# Fitting a nanobody to a mixed polar and nonpolar surface of RimM

A surface that mixes oily and charged side chains asks two things of a binder: to cover the nonpolar groups closely, and to offer partners to polar groups that lose their water. The site considered here, on ribosome maturation factor RimM from the Bacteroidota/Chlorobiota group, posed this problem for a nanobody. All structures and binding outcomes below were computational predictions, with none measured in an assay.

Target sequence: MSNPSPSGFMSIGHIDRAHGLQGEVKVIWELPDPSVIHNQENLVVFLKNNRGDLYPLRVLSIRTENKRNSVLFFVTFDQIANRSQAEAIQHHRLFIDTHLYDDWTHSAPEKNNNYDGFTAFDENGKLIGTIVPTDTPSVQPLVQVATTKGSLLIPLVEPYLVEINTTEQTIQFSNVDNLLDL

Starting nanobody: EVQLVESGGGLVEAGGSLRLSCVASGLTSSINIMAWFRQVPGQEREFVSHITVKSGSTYYADSVKGRFTISRDNAKNAMYLQMNELKPDDTAVYYCAAFIFYITSSGQLDVDTFWGQGTQVTVSS

A model of the two together, with the target as the first chain:
Amino acid sequence: MSNPSPSGFMSIGHIDRAHGLQGEVKVIWELPDPSVIHNQENLVVFLKNNRGDLYPLRVLSIRTENKRNSVLFFVTFDQIANRSQAEAIQHHRLFIDTHLYDDWTHSAPEKNNNYDGFTAFDENGKLIGTIVPTDTPSVQPLVQVATTKGSLLIPLVEPYLVEINTTEQTIQFSNVDNLLDL
Amino acid sequence: EVQLVESGGGLVEAGGSLRLSCVASGLTSSINIMAWFRQVPGQEREFVSHITVKSGSTYYADSVKGRFTISRDNAKNAMYLQMNELKPDDTAVYYCAAFIFYITSSGQLDVDTFWGQGTQVTVSS
Repeated sequence: MSNPSPSGFMSIGHIDRAHGLQGEVKVIWELPDPSVIHNQENLVVFLKNNRGDLYPLRVLSIRTENKRNSVLFFVTFDQIANRSQAEAIQHHRLFIDTHLYDDWTHSAPEKNNNYDGFTAFDENGKLIGTIVPTDTPSVQPLVQVATTKGSLLIPLVEPYLVEINTTEQTIQFSNVDNLLDL
Repeated sequence: EVQLVESGGGLVEAGGSLRLSCVASGLTSSINIMAWFRQVPGQEREFVSHITVKSGSTYYADSVKGRFTISRDNAKNAMYLQMNELKPDDTAVYYCAAFIFYITSSGQLDVDTFWGQGTQVTVSS
């Protein structure tokens, strides 16, 4: 008899911090288009316990706040009704079923453009570093770049992605200075 | 400690019905959520349905919505899955699960998980 496995589930983000007194948490989504979250009725997400086993939390409400170049998401869950309970789930990752994830992203998950060893440049032609394998699964297309200051994860989407040149084995990015602060 | 025993699986023709049962024993008063999962060997585990013990609220995966109904009998510490309009794609081992939520001494949420041994459902075409 096998125990249930986390395979078949994809990480979609994580809980940042408790917000307010009513069990709300700020959620950082790691989706290509987080707006799909607004259309979900009766959403169930999964978290891992301390032993790595998945367990469900039903989303009760989602609200947003606009802030400059980002949208903040605040979520409440069944079973999480006050600030103490919200604080108890800080920093946990959220997972969904792979089938629902595929519906949300419209991406081809097996489409694997391996750019390991490619050279990354900024919009001015300045070397950022070399693309290396990532050991962190992600729900969005991105690459890990080894720089002189450490590792950097850069999304392979606008506005960051300018051009991929497979013949020269290079990728040109823009707006990467903001990512160096993260 | 919680023990879960599933029953009610079997062979049924497409379009037919089965009712699965899961009886819980042990420290059952602490259970917050009970659920059904299913797995076809060589395929990914699939969530089917859950019921929140306190409120009775239910949720269903899209693939079973409208055909399956989860319910609970508090007096018997039993959970049921009524499966109607069964399809060959519903063929799987069905597992009962129970979840107990608590706050650790360090202030973190932890959840004890308990699983049954599973019951085979086979839907013939």

Residues are numbered sequentially along each chain, without an antibody numbering scheme. The nanobody initially met the target through its framework and all three binding loops, CDR1 to CDR3. Each step mutated the baseline, meaning the best design so far, and was compared with it.

## Step 1: Ser55Thr + Ile100Arg

With Ser55Thr + Ile100Arg, the nanobody was predicted to grip the target better. Neither position, in CDR2 and CDR3 respectively, made a steady target contact before or after. Binder Asn32 came to rest more closely against target Gln79, but the contacts did little to explain the gain. Both mutations entered the baseline.

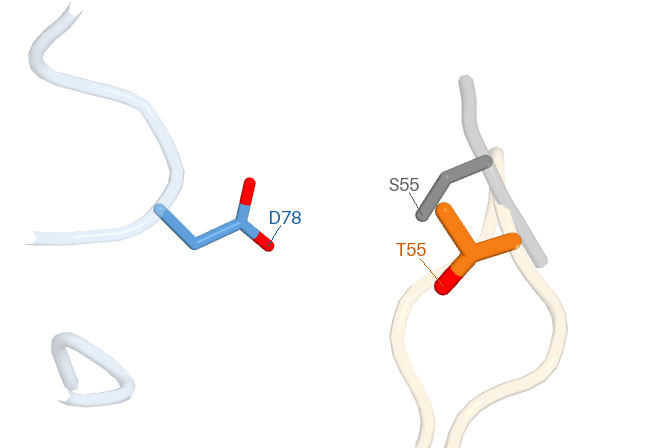
Ser55Thr near target Asp78, with the old side chain in gray, the new one in orange and target residues in blue. Only one of the repeated predictions is pictured each time, with dashes for its possible hydrogen bonds; only those that persist from model to model count as bonds in the text.

## Step 2: Asn32His + His50Ser + Phe99Ala + Val111Trp

Asn32His + His50Ser + Phe99Ala + Val111Trp was flagged as probably far looser than the baseline. No reliable bound arrangement emerged. In the baseline, binder Asn32 hydrogen-bonded to target Gln79 and binder His50 touched target Val44. In CDR3, Phe99 covered target Tyr55 and Pro56, while Val111 also met that tyrosine. Removing one ring and adding a larger one nearby may have spoiled the fit. The variant was discarded.

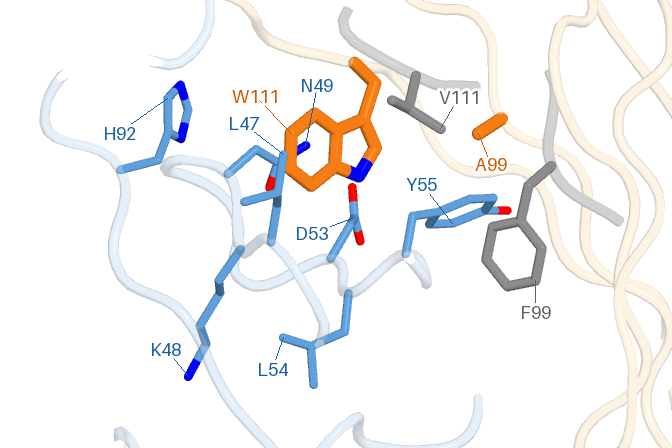
Val111Trp and Phe99Ala with target residues including Asn49, Asp53, Leu54 and Tyr55.

## Step 3: Ile33Trp + Tyr59Leu + Leu109Val

Variant Ile33Trp + Tyr59Leu + Leu109Val behaved in the model as a severely compromised binder. It could not be placed with confidence and was dropped. Each loop had a contact reshaped: Ile33 of CDR1 had met target Pro56, Tyr59 of CDR2 target Asn42 and Val44, and Leu109 of CDR3 target Ala88 and Ile89. The replacements were all hydrophobic, suggesting that shape mattered too.

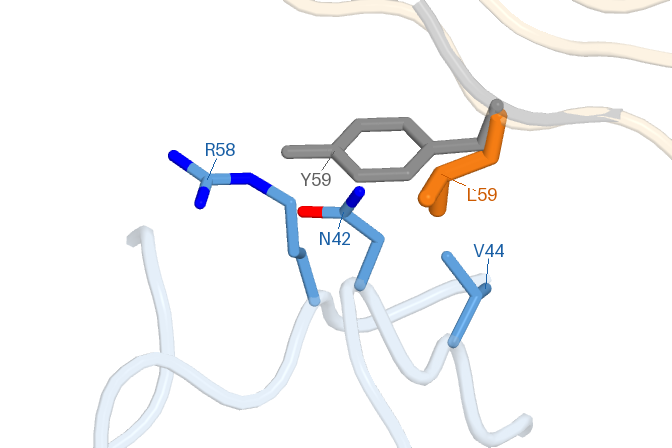
Tyr59Leu, laid onto the earlier design's pose, with target Asn42, Val44 and Arg58.

## Step 4: Thr52Asn + Thr113Val

For Thr52Asn + Thr113Val, predicted affinity was sharply lowered relative to the baseline. The binding position became uncertain. Thr52 of CDR2 had only grazed target Asp78 and Gln79, whereas Thr113 of CDR3 had hydrogen-bonded to target Asn3 and Asp53. Valine resembles threonine in shape but lacks its hydroxyl, and asparagine lacks its branching next to the backbone. This step could not separate their effects, and the pair was rejected.

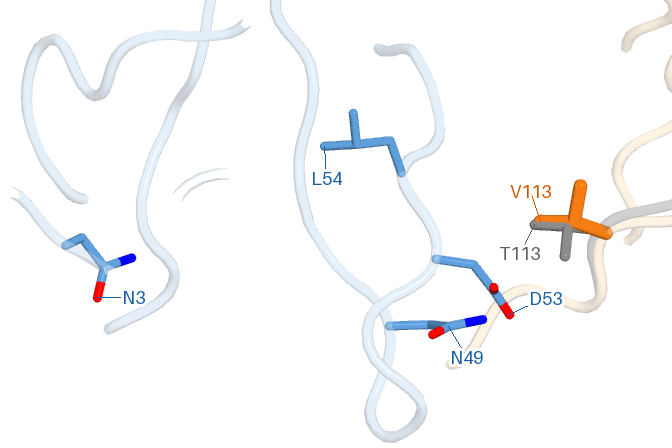
Thr113Val with target Asn3, Asn49, Asp53 and Leu54.

## Step 5: Ile33Met + Tyr59Trp + Phe99Lys + Asp110Ser

With Ile33Met + Tyr59Trp + Phe99Lys + Asp110Ser, the modelled grip was much weaker. No dependable complex was found. Besides reshaping the contacts at binder positions 33 and 59, the set put a charge where Phe99 had covered target Tyr55 and Pro56. It also removed the CDR3 carboxylate that formed a salt bridge with target Arg51. Any of these could have been costly, and the baseline stood.

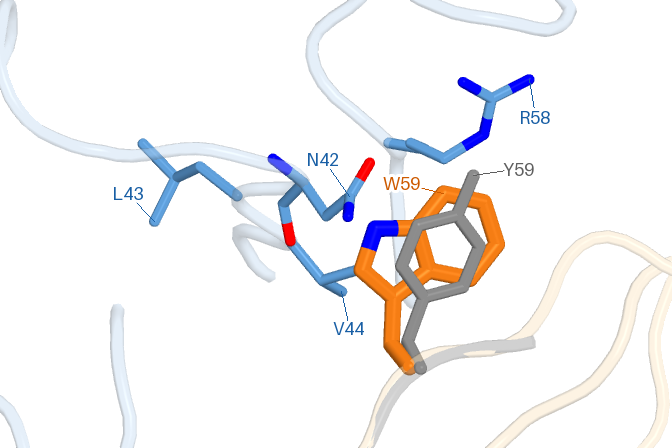
Tyr59Trp, laid onto the earlier design's pose, with target Asn42, Leu43, Val44 and Arg58.

## Step 6: Asn32Asp + Ile33Glu + Thr113Val

Asn32Asp + Ile33Glu + Thr113Val came out as probably tighter than the baseline. In CDR1, Asp32 only brushed target Gln79, and Glu33 took over the hydrogen bond to it. This cost the old isoleucine's contact with target Pro56 and brought a like charge near target Asp78. Binder Val113 lay against target Asp53 without the former hydrogen bonds.

Elsewhere, binder Phe47, His50 and Ser57 gained contacts with target Asp97, Pro56 and Arg58 respectively, suggesting that the nanobody had settled differently. All three mutations were kept. Valine's acceptance here cast suspicion on Thr52Asn in step 4, although the accompanying mutations differed.

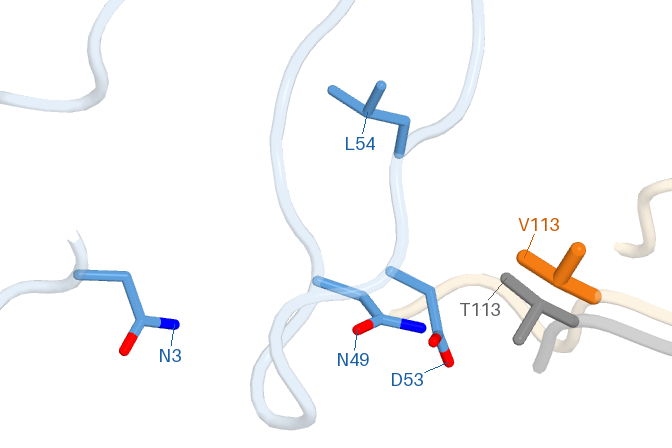
Thr113Val with target Asn3, Asn49, Asp53 and Leu54.

## Step 7: Thr58Asn + Tyr102Gln + Asp110Thr

Variant Thr58Asn + Tyr102Gln + Asp110Thr was predicted to be a poorer binder. Position 58 in CDR2 lost its backbone hydrogen bond to target Arg58, and binder His50 and Ser57 lost contacts with target Val44 and Arg58. In CDR3, both the light touch of Tyr102 and the salt bridge of Asp110 with target Arg51 disappeared. Weaker attachment at both arginines plausibly explained the result. The mutations were discarded.

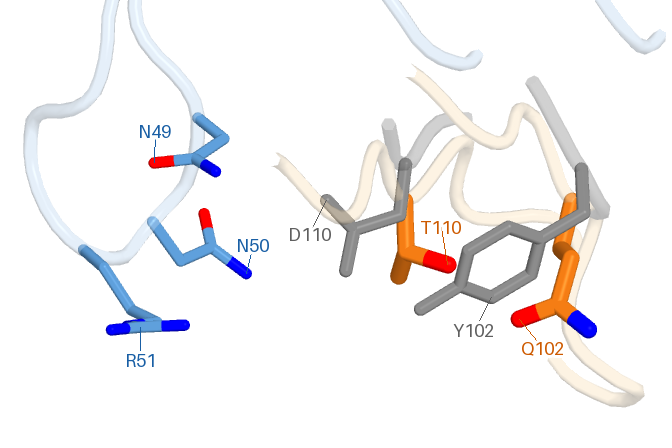
Asp110Thr and Tyr102Gln with target Asn49, Asn50 and Arg51.

## Step 8: Asp32Asn + Glu33Ile + Tyr102Arg + Gln108Arg

With Asp32Asn + Glu33Ile + Tyr102Arg + Gln108Arg, computed affinity fell far below the baseline's. The restored CDR1 residues regained their earlier contacts with target Gln79 and Pro56. In CDR3, Arg102 found no steady partner, and Arg108 merely skimmed target Asn50, Ala88 and His92. Framework Phe37 and Phe47 lost hold of target Phe9 and Asp97. Added positive charge near target Arg51 may have contributed, as may the reversions. The set was rejected.

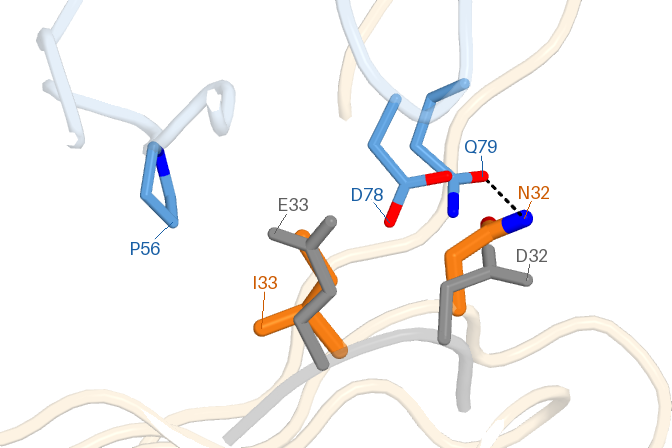
Glu33Ile and Asp32Asn with target Pro56, Asp78 and Gln79.

## Step 9: Thr58Ile + Phe99Leu

With Thr58Ile + Phe99Leu, the nanobody was expected to hold the target far less well. Its placement became unreliable, and the pair was dropped. Leucine kept position 99 hydrophobic but lacked the flat ring that had covered target Tyr55 and Pro56. Isoleucine could in principle retain the backbone bond from binder position 58 to target Arg58, though its bulk might have disturbed CDR2.

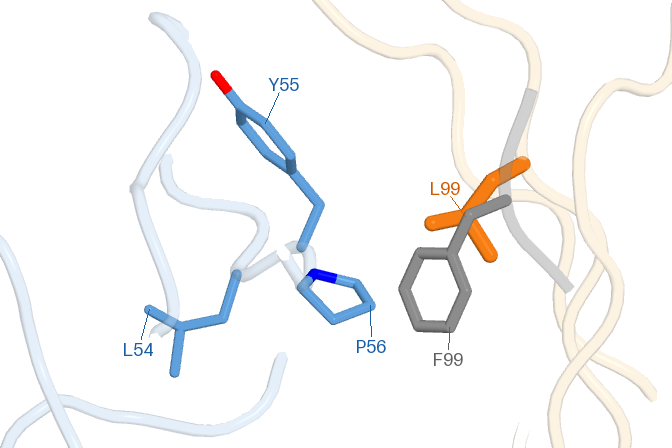
Phe99Leu with target Leu54, Tyr55 and Pro56.

## Step 10: Ile51Glu + Leu109Phe + Asp110Glu + Val111Tyr

Ile51Glu + Leu109Phe + Asp110Glu + Val111Tyr was flagged as probably much looser. No convincing complex resulted. Ile51 of CDR2 had scarcely reached target Arg58. The other mutations enlarged consecutive CDR3 residues: Leu109 against target Ile89, Asp110 paired with target Arg51, and Val111, whose backbone bonded to target Asn49 and Arg51. Crowding this stretch could have displaced those bonds even with the negative charge preserved. The baseline was retained.

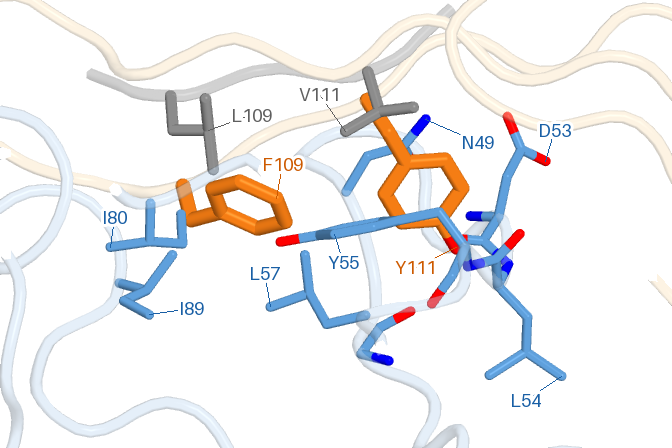
Val111Tyr and Leu109Phe, laid onto the earlier design's pose, with target residues including Asn49, Tyr55 and Ile89.

## Step 11: Phe99Met + Gly107Glu

Variant Phe99Met + Gly107Glu behaved computationally as a greatly weakened binder. Met99 still met target Tyr55 and Pro56, and Glu107, like the CDR3 glycine before it, only grazed target Ser84 and Ala88. Contacts shifted elsewhere: framework Phe37 left target Phe9 and Phe46, and framework Glu44 left target Gly8. Binder Glu33, Phe47 and Tyr59 gained contacts, apparently without compensating. Keeping the same partners at position 99 had not guaranteed the same fit, and the pair was discarded.

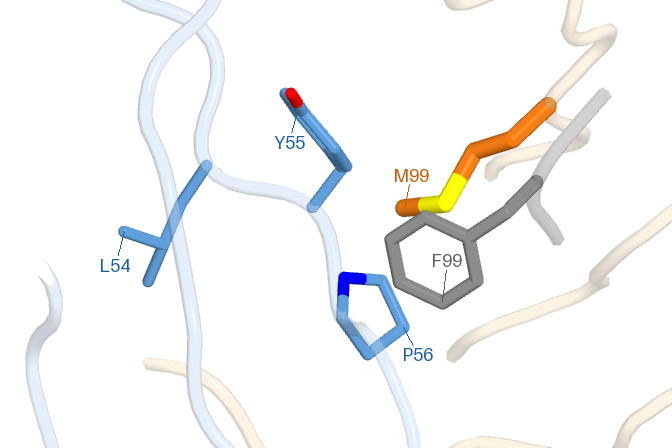
Phe99Met with target Leu54, Tyr55 and Pro56.

## Step 12: Ser57Arg + Tyr59Ser + Val111Leu

For Ser57Arg + Tyr59Ser + Val111Leu, predicted affinity was greatly lowered. The model found no trustworthy placement. Binder Ser57 had lain against target Arg58 and made a backbone hydrogen bond to it, so arginine there risked repulsion. Serine at binder position 59 removed the ring covering target Asn42, Leu43 and Val44, while leucine at 111 added bulk beside target Tyr55. None was carried forward.

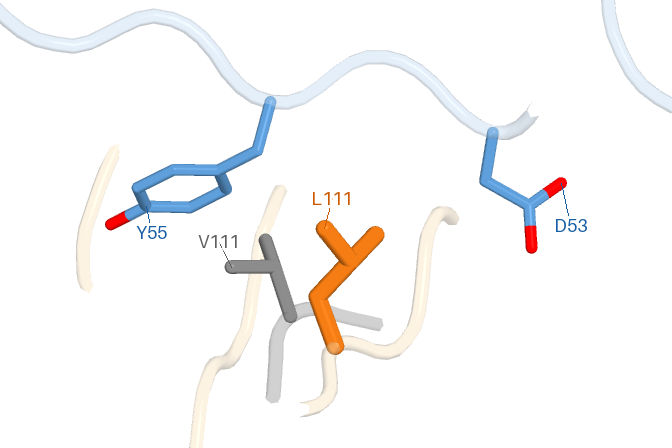
Val111Leu with target Asp53 and Tyr55.

## Step 13: Lys54Ala + Asp112Asn

With Lys54Ala + Asp112Asn, the predicted grip weakened. Position 54 in CDR2 had no steady target contact in either form. In CDR3, replacing aspartate with a neutral residue of similar size removed a salt bridge to target Arg51, and neighbouring Val111 lost its backbone bond to target Asn49. The missing charge was the likelier cause, though it was not tested alone. The pair was rejected.

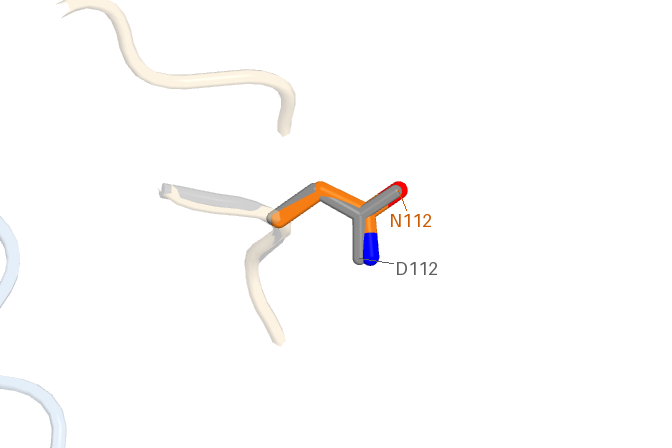
Asp112Asn, with the old binder laid onto the new pose and no target residue close enough to be drawn.

## Step 14: Tyr59Val + Phe101Trp + Asp110Ser

Tyr59Val + Phe101Trp + Asp110Ser was judged probably far looser than the baseline. The bound arrangement was left unresolved. Valine offered less cover for target Asn42, Leu43 and Val44, and serine could not form a salt bridge with target Arg51. Phe101 of CDR3 had fitted against target Tyr55, Leu57 and Gln79, where tryptophan may have been too large. The baseline stood.

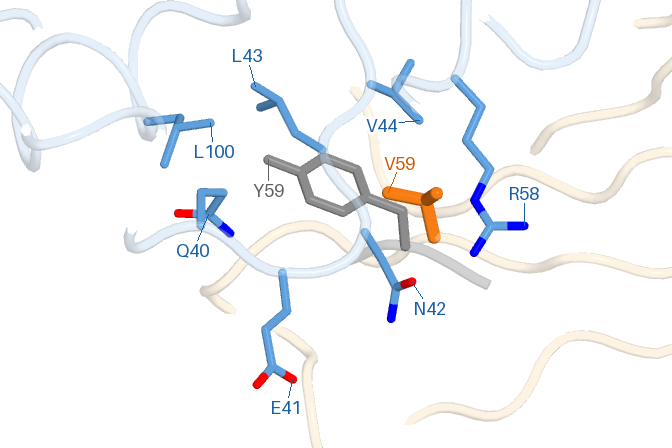
Tyr59Val with target residues including Asn42, Leu43, Val44 and Arg58.

## Step 15: Asp32Glu + Phe101Glu

Variant Asp32Glu + Phe101Glu was modelled as a badly compromised binder. It had no well-defined position on the target and was dropped. The CDR1 mutation only lengthened an acid that had brushed target Gln79. Phe101Glu seemed the likelier cause, since it put a charge, costly to strip of water, in place of a ring against target Tyr55 and Leu57.

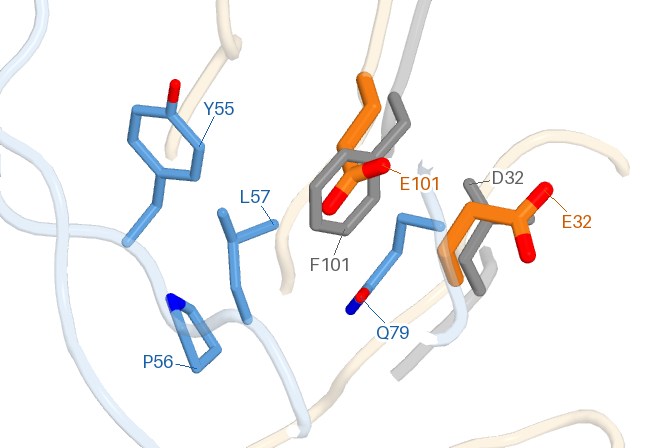
Phe101Glu and Asp32Glu with target Tyr55, Pro56, Leu57 and Gln79.

## Step 16: Ile103Thr + Ser105Pro

For Ile103Thr + Ser105Pro, computed affinity was raised relative to the baseline. Position 103 gave up its contact with target Gln85, position 105 had no steady contact before or after, and binder Leu109 left target Ile89. The contacts therefore did not explain the gain. Proline restricts the backbone and might have favoured a useful CDR3 shape. Both mutations were kept.

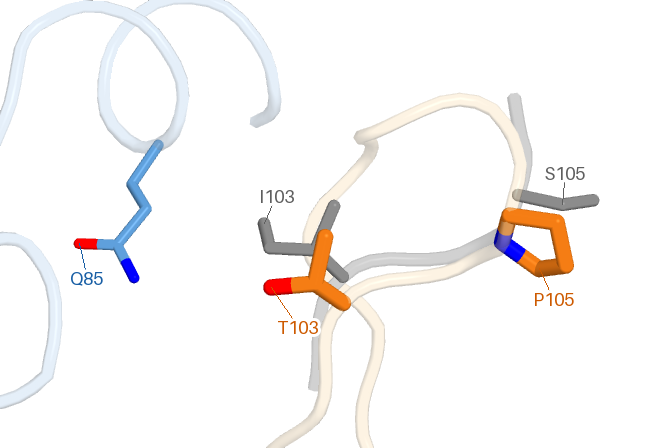
Ile103Thr and Ser105Pro with target Gln85.

## Step 17: Val53Leu + Thr104Asp + Ser106Gly + Gln108Gly

With Val53Leu + Thr104Asp + Ser106Gly + Gln108Gly, the nanobody was predicted to grip more tightly. Position 53 in CDR2 and positions 104 and 106 in CDR3 made no steady target contact in either form. Gln108 had grazed target Ala88, and its replacement also lightly touched target Ser84 and Gln85. Glycines may have let the loop turn more easily beside this helix, but no mutation could be credited alone. All four were kept.

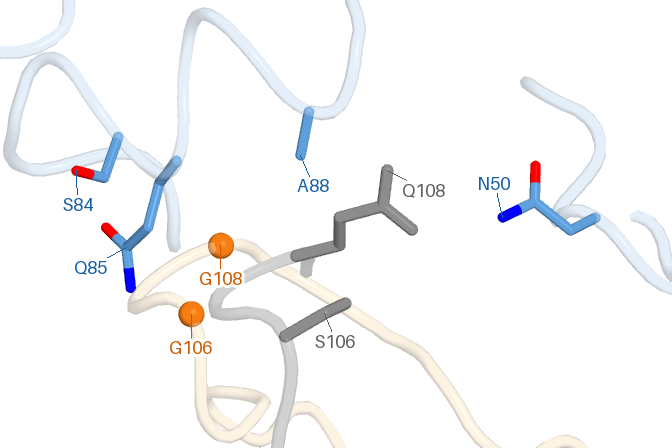
Gln108Gly and Ser106Gly with target Asn50, Ser84, Gln85 and Ala88.

## The resulting design

The best design combined the mutations of steps 1, 6, 16 and 17. It was predicted to bind far better than the starting nanobody, with a confidently modelled interface.

Final nanobody: EVQLVESGGGLVEAGGSLRLSCVASGLTSSIDEMAWFRQVPGQEREFVSHITLKTGSTYYADSVKGRFTISRDNAKNAMYLQMNELKPDDTAVYYCAAFRFYTDPGGGLDVDVFWGQGTQVTVSS

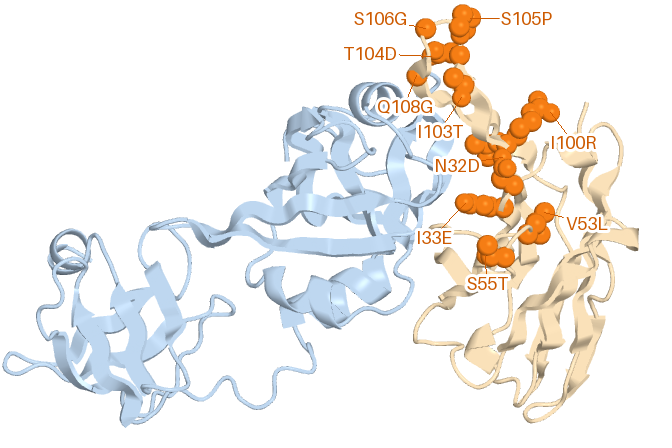
The final complex, with the target in pale blue, the binder in pale orange and side chains that differ from the start as orange spheres.

## What this target wants

The predictions favoured phenylalanines at binder positions 99 and 101 around target Tyr55, a compact valine at 111, and tyrosine at 59 over target Asn42, Leu43 and Val44. Every variant altering one of these fared far worse, although each carried other mutations. Binder Leu109, finally against target Ile80 and Gln85, and framework Phe37 and Phe47, against target Phe46, supplied further nonpolar contact.

The two target arginines were served differently. Arg51 paired with binder Asp110 and Asp112, while Arg58 hydrogen-bonded to binder His50 and Thr52 and made backbone bonds with Ser57 and Thr58. Binder Glu33 provided a partner for target Gln79.

The predictions argued against resizing or charging the central hydrophobic residues, neutralising the CDR3 aspartates at 110 and 112, or adding positive charge near the target arginines. They favoured preserving this core while varying its margins and the loop residues with little target contact, including a proline and glycines in CDR3.